Engineer: The target is a DUF3247 domain-containing protein from Rhodanobacteraceae.

Target sequence: MSKQAPRICTTDADVGRLETLISQLPAHGRVVLSLRNGTTYTGVVKVRASTQVFRDPQGEEGINAVITLESPAAPHGAWNLWLDQVEHVEHLDSGLGGEN

Starting binder: SSSFSETLKIVKKMLREEGFDVDSVDFESKKGVEKYFSAAKKLREKLEKMLESSEDPEDIEEALYVVDFMIEEAEYMLKRMQ

Co-folded model of the target and the binder:
């Protein structure tokens, strides 16, 4: 069964940007994500994201990734966000950017 | 050790026992976030005292991690709200 995403990345540059963002989001990292639409989300990274193949609403295949941020402010305890929409990553503490 | 989500549930229970309901906080309201920040700081103080006398600190340290995140989160939100 194919996975669906609202958008996909199809160029090496866009996929590379996804991978750069993933490298900034270690599990247990305390982060603020700024999305392209100006919205911010604060949370703790539950698990390191990975790029995967998705189909968009037009049926085209491409790459995207989902990041799960846990937070008291989030409905049901976590937000699930598409990394193609993330513009900037800020770290809330410098001592806890751990490895996976 | 517990996951962040499991520990967060425990921390929310501790706060409710102190009279503060995290799930009712309006995180778009400066006043709501200020109350959340104050409640988290009070719980942090309690947890630190518990840590001083605990022979098995791991659960307390996990709770402190979550409470420290709450404080950092609230500080960030308040800076943006002016």
């Amino acid at each position: 069964m194919s996975k669906q995403a609202p958008r996909i990345c199809t160029t090496d540059a866009d996929v590379g940007r996804l991978e750069t963002l993933i490298s900034q989001l270690p599990a247990h990292g305390r982060v603020v994500l700024s999305l392209r639409n100006g919205t911010t989300y604060t949370g703790v990274v539950k698990v390191r994201a990975s790029t995967q193949v998705f189909r968009d609403p037009q049926g085209e295949e491409g790459i995207n990734a989902v990041i799960t941020l846990e937070s008291p402010a989030a409905p049901h305890g976590a937000w699930n966000l598409w990394l193609d929409q993330v513009e900037h990553v800020e770290h809330l503490d410098s001592g806890l950017g751990g490895e996976n | 050790s517990s996951s962040f989500s499991e520990t967060l549930k425990i921390v929310k229970k501790m706060l409710r026992e102190e009279g503060f309901d995290v799930d009712s906080v309006d995180f778009e309201s400066k006043k709501g976030v200020e109350k959340y920040f104050s409640a988290a700081k009070k719980l942090r103080e309690k947890l630190e005292k518990m840590l001083e006398s605990s022979e098995d600190p791991e659960d307390i340290e996990e709770a402190l991690y979550v409470v420290d995140f709450m404080i950092e989160e609230a500080e960030y939100m308040l800076k943006r709200m002016q």

Analyst: Every structure and binding outcome here is a computational prediction, not a measurement.

Engineer: What does E73W, in the binder's third helix, do in the first round?

Analyst: The modelled interaction gets much weaker. E73 lies against target T42 and hydrogen-bonds to target S71, whereas the tryptophan variant has no reliable docked position. The large ring may not fit there.

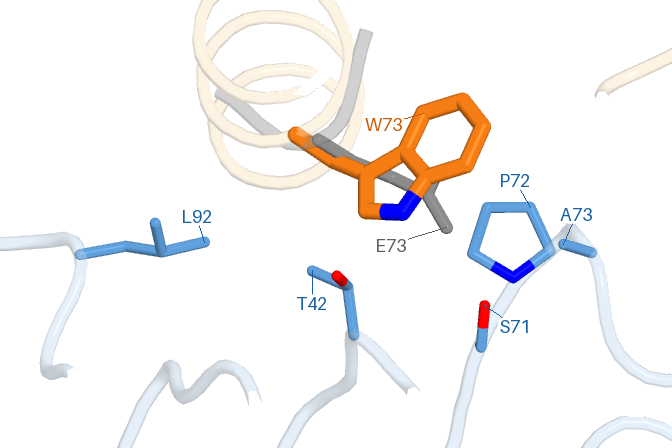
Binder change E73W near target T42, S71 and P72, with the old side chain gray, the new one orange and target residues blue. Dashes in these pictures mark polar contacts in a single prediction; a bond that most other predictions lack is treated as absent in the text.

Engineer: What about E17K in the first helix, together with E73L?

Analyst: Predicted affinity is higher, and this becomes the parent sequence. Leucine gives up the hydrogen bond to target S71 but rests against T42 and P72, while binder E72 stops packing against target R30. Position 17 has no consistent contact either way. An uncharged side chain may suit position 73, though neither change is tested alone.

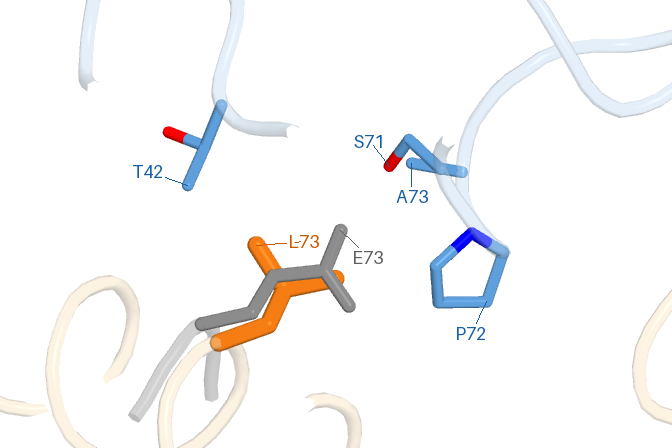
E73L beside target T42, S71, P72 and A73.

Engineer: And E72D, in the third helix?

Analyst: That is predicted to be strongly deleterious. Aspartate keeps the salt bridge to target R30 but, being one carbon shorter, loses the contact with target L92. Reach seems to matter as well as charge.

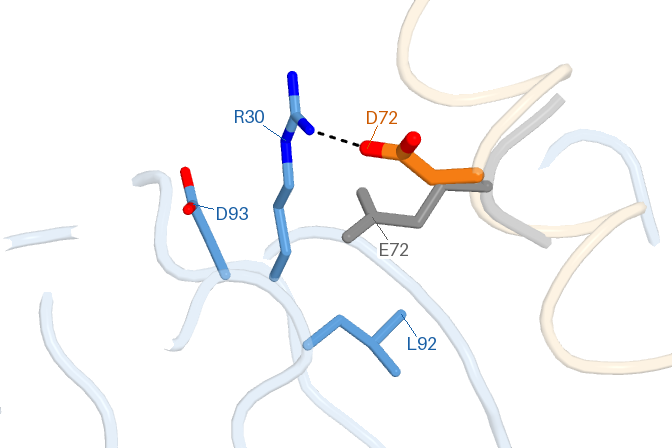
E72D with target R30, L92 and D93.

Engineer: How do F69W and L73H fare together in that helix?

Analyst: The variant is expected to be a much weaker binder. In the parent sequence, F69 covers target R30, T42, G43, V44 and P72, with L73 alongside on T42 and P72. With both enlarged or reshaped, no convincing complex emerges. Crowding is plausible, but either change could be responsible.

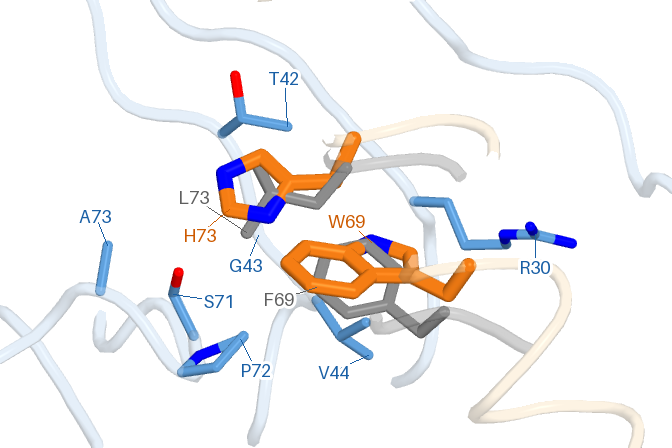
F69W and L73H near target R30, T42, G43, V44 and P72.

Engineer: What happens with E72Y?

Analyst: Predicted affinity is lower. Tyrosine keeps the contact with target L92 but cannot form the salt bridge to R30. Taken with the aspartate result, this suggests that glutamate suits the site by supplying both charge and length.

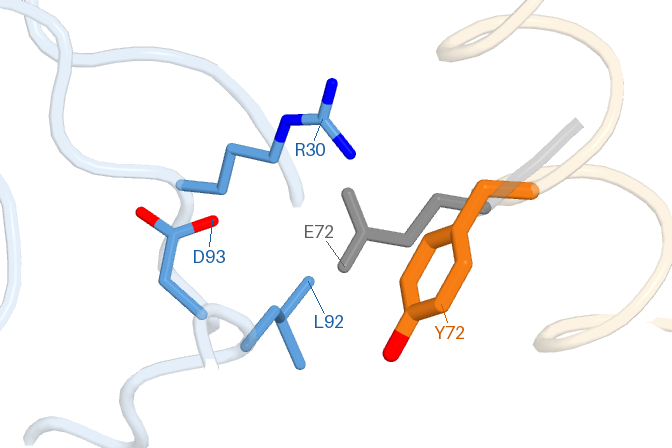
E72Y with target R30, L92 and D93.

Engineer: How does L73Y compare with the parent sequence?

Analyst: The modelled interaction becomes far weaker. Tyrosine still touches target T42 and P72 and adds A73, so the contacts alone don't explain the drop. As with tryptophan, a bulky ring may be hard to accommodate.

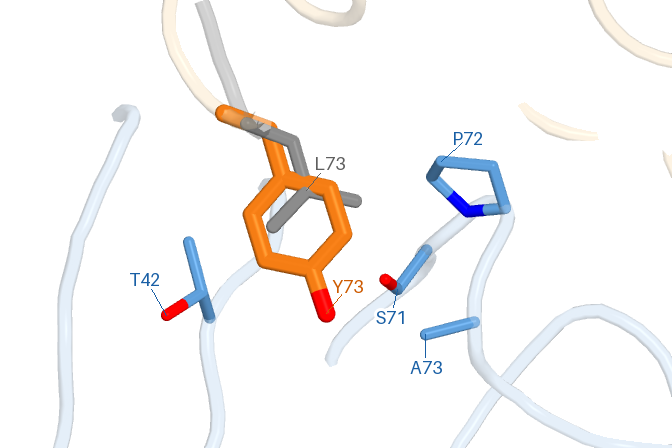
L73Y beside target T42, S71, P72 and A73.

Engineer: The next round combines T7A in the first helix with Y65D and R80K in the third. What follows?

Analyst: The set is predicted to be neutral, and the parent sequence stays. Binder Y65 lies against target R30, which aspartate only grazes. Lysine loses the hydrogen bond from binder R80 to target T40, and position 7 makes no lasting contact. Those interactions look dispensable, unless the changes offset one another.

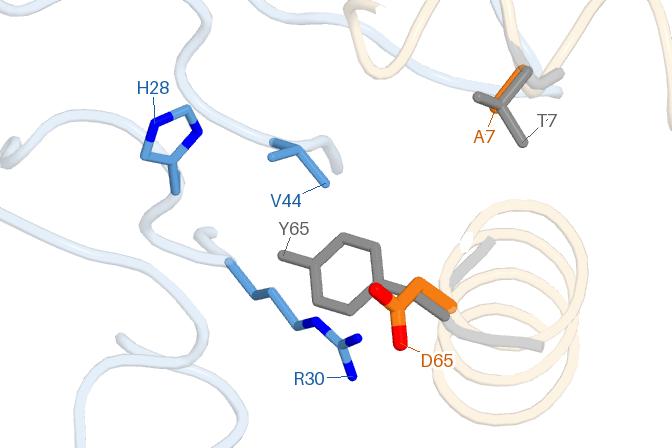
Y65D and T7A, shown with target H28, R30 and V44.

Engineer: What about L8E in the first helix, V22F in a loop, and E72D?

Analyst: Predicted affinity is far lower, with no dependable binding arrangement. Binder L8 originally rests on target P72, V22 just brushes it, and E72 engages target R30 and L92. A charge beside proline's nonpolar ring could be costly, but E72D is already very damaging alone, so the other two can't be judged.

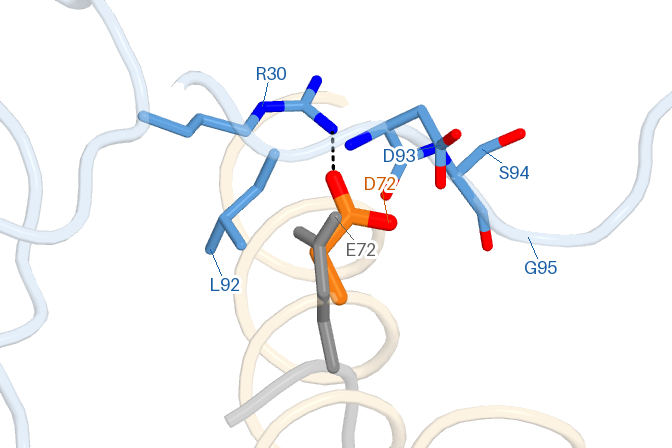
E72D near target R30, L92, D93, S94 and G95.

Engineer: And L73Q on its own?

Analyst: This is expected to be a stronger binder, and it becomes the parent sequence. Glutamine gives up leucine's contact with target P72, still lies against T42, and hydrogen-bonds to both T42 and S71. A slim, neutral amide appears well matched to these polar residues. Nearby, binder Y65 gains a hydrogen bond to the backbone of target H28, and binder Y76 picks up target T42 as F69 loses it.

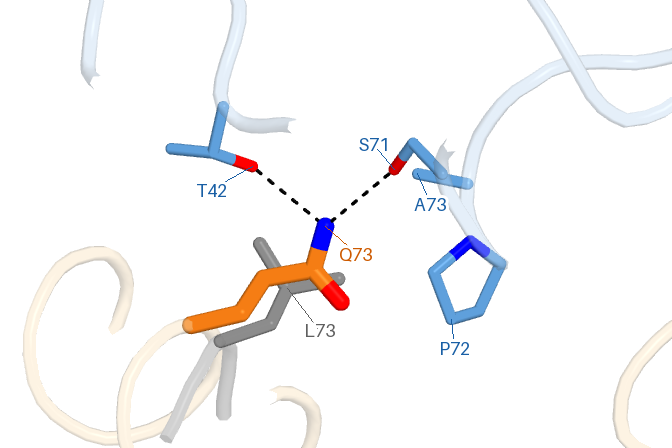
L73Q beside target T42, S71, P72 and A73.

Engineer: What comes of F4M in the first helix, F27K in a loop, and E72I?

Analyst: Together they are predicted to be highly deleterious, and the binder finds no trustworthy placement. They replace the ring on target V44 and E70, the ring on target P72 and A73, and the acid paired with target R30. The cost can't be divided among them.

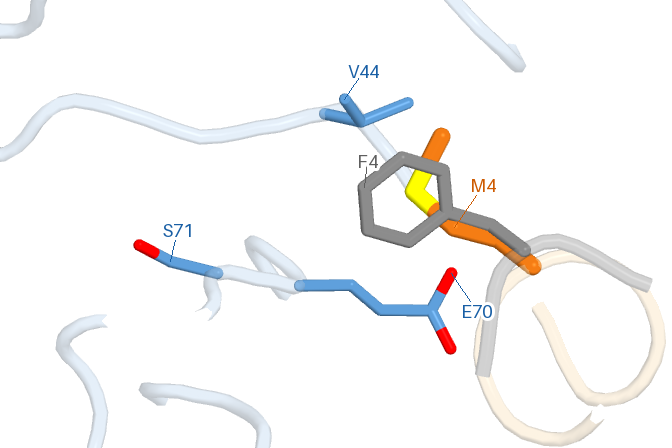
F4M near target V44, E70 and S71, with the variant superimposed on the earlier design's pose.

Engineer: What does S5L do in the first helix?

Analyst: Predicted affinity is essentially unchanged, so it isn't kept. Serine's hydrogen bond to target E70 gives way to leucine packing against E70 and G77, apparently an even trade.

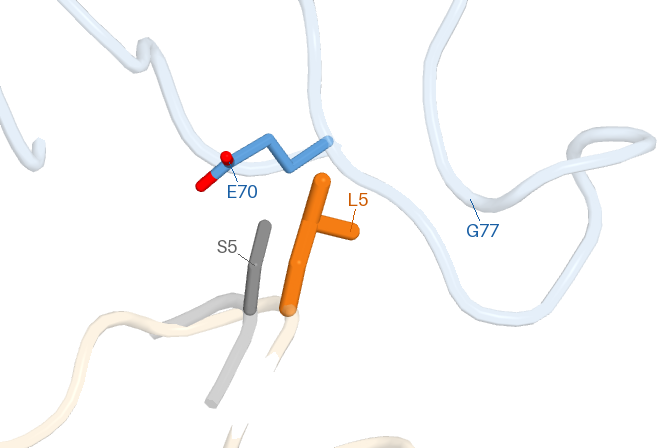
S5L with target E70 and G77.

Engineer: And S5L combined with K9D, also in that helix, and Y65F?

Analyst: The modelled interaction gets stronger, and all three enter the parent sequence. Binder L5 again meets target E70 and G77, while position 9 has no stable contact. Phenylalanine, lacking tyrosine's hydroxyl, loses the bond to the target H28 backbone but lies against V44 as well as R30. Binder F69 also gains target T42 and L92. Closer nonpolar packing may help, but K9D and Y65F aren't separated, and S5L could contribute in their company.

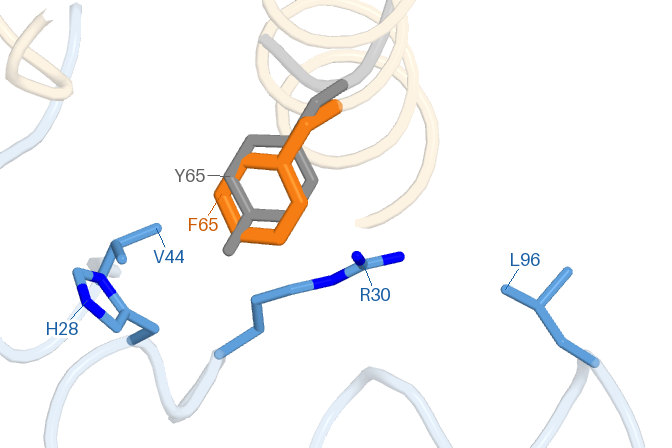
Y65F near target H28, R30, V44 and L96.

Engineer: How does the loop change F27V fare?

Analyst: It is expected to be a far weaker binder. F27 rests on target P72 and A73, and with valine no credible complex is predicted. Aromatic rings pack well against proline, and valine is probably too short to substitute.

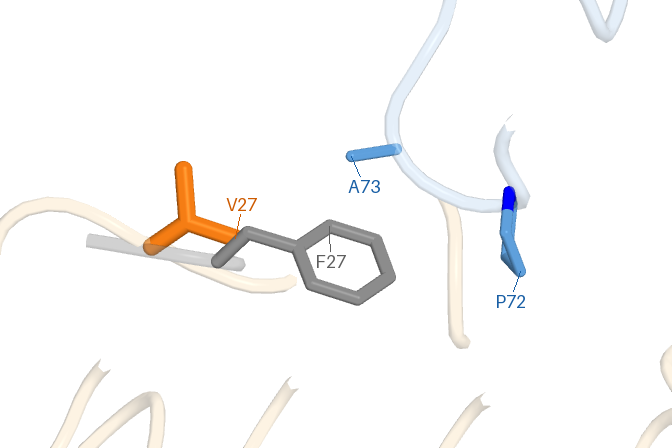
F27V beside target P72 and A73.

Engineer: What about F27M?

Analyst: Predicted affinity again falls sharply. Methionine makes no persistent contact with the target. Binder M70 now touches target P72, but binder F69 loses target L92, and binder Q73 and Y76 lose their hydrogen bond and packing, respectively, with target T42. Greasiness alone seems insufficient here, and the ring may help seat the wider interface.

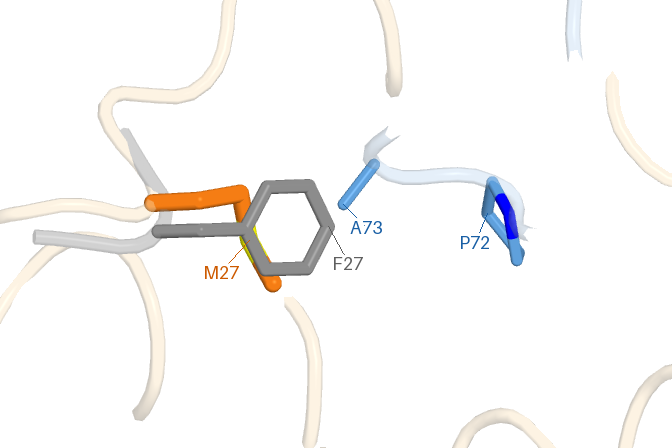
F27M beside target P72 and A73.

Engineer: What is the effect of L5Q, V22I and Q73W together?

Analyst: The modelled interaction weakens greatly, leaving no well-defined pose. In the parent sequence, L5 meets target E70 and G77, V22 skims target P72, and Q73 bonds to target T42 and S71. Tryptophan at 73 is a likely cause given the first round, though the others may contribute.

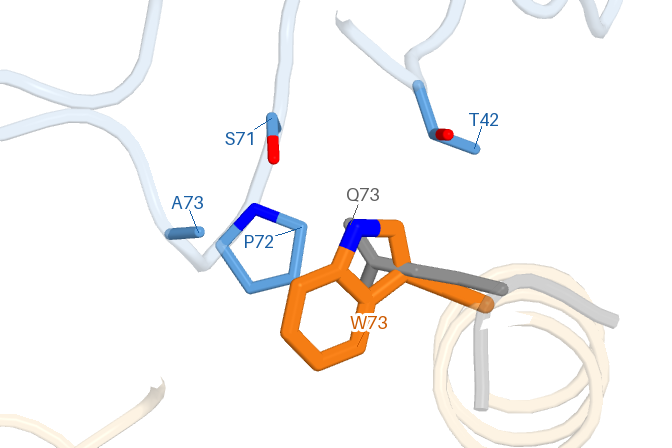
Q73W near target T42, S71, P72 and A73.

Engineer: And L5I with Y76R, in the third helix?

Analyst: The pair is predicted to be strongly deleterious. Isoleucine preserves the contacts with target E70 and G77. Arginine keeps tyrosine's contacts with target V32 and L92 and adds a salt bridge to E90, but loses T42. Binder F65 also loses target V44, F69 loses target L92, and Q73 loses its hydrogen bond to target T42. The salt bridge seems not to compensate for the looser fit, although neither change is isolated.

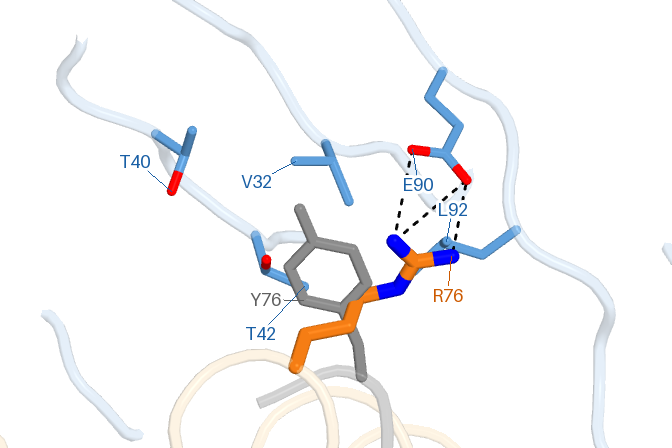
Y76R with target V32, T40, T42, E90 and L92.

Engineer: Which design is best overall?

Analyst: The one carrying S5L, K9D, E17K, Y65F and E73Q. Its predicted affinity is much higher than the starting binder's, and its interface is modelled with confidence.

Final binder: SSSFLETLDIVKKMLRKEGFDVDSVDFESKKGVEKYFSAAKKLREKLEKMLESSEDPEDIEEALFVVDFMIEQAEYMLKRMQ

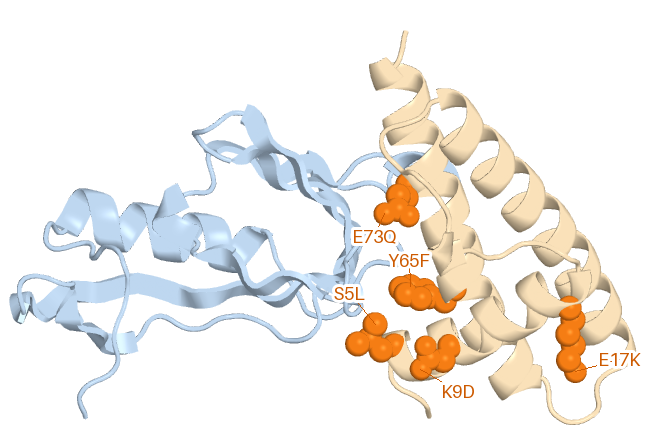
The final complex, with the target pale blue, the binder pale orange and side chains that differ from the start as orange spheres.

Engineer: So what does this target want from a binder?

Analyst: The predictions favor nonpolar packing with precisely placed polar groups. Binder F27, L8 and Y36 gather around target P72, while F4 meets target V44 and E70. On the third helix, F69 spans the target's strand surface, flanked by F65 on target R30 and V44 and by Y76 on target V32, T42 and L92. Position 72 favors glutamate, which pairs with target R30 and reaches L92. Position 73 favors glutamine, bonding to target T42 and S71. Positions 5 and 65 look more forgiving.

The predictions argue against bulky rings at 73, shortening or neutralizing the acid at 72, and replacing the ring at 27. With less certainty, since those changes come in combinations, they also favor leaving F4, L8, F69 and Y76 in place.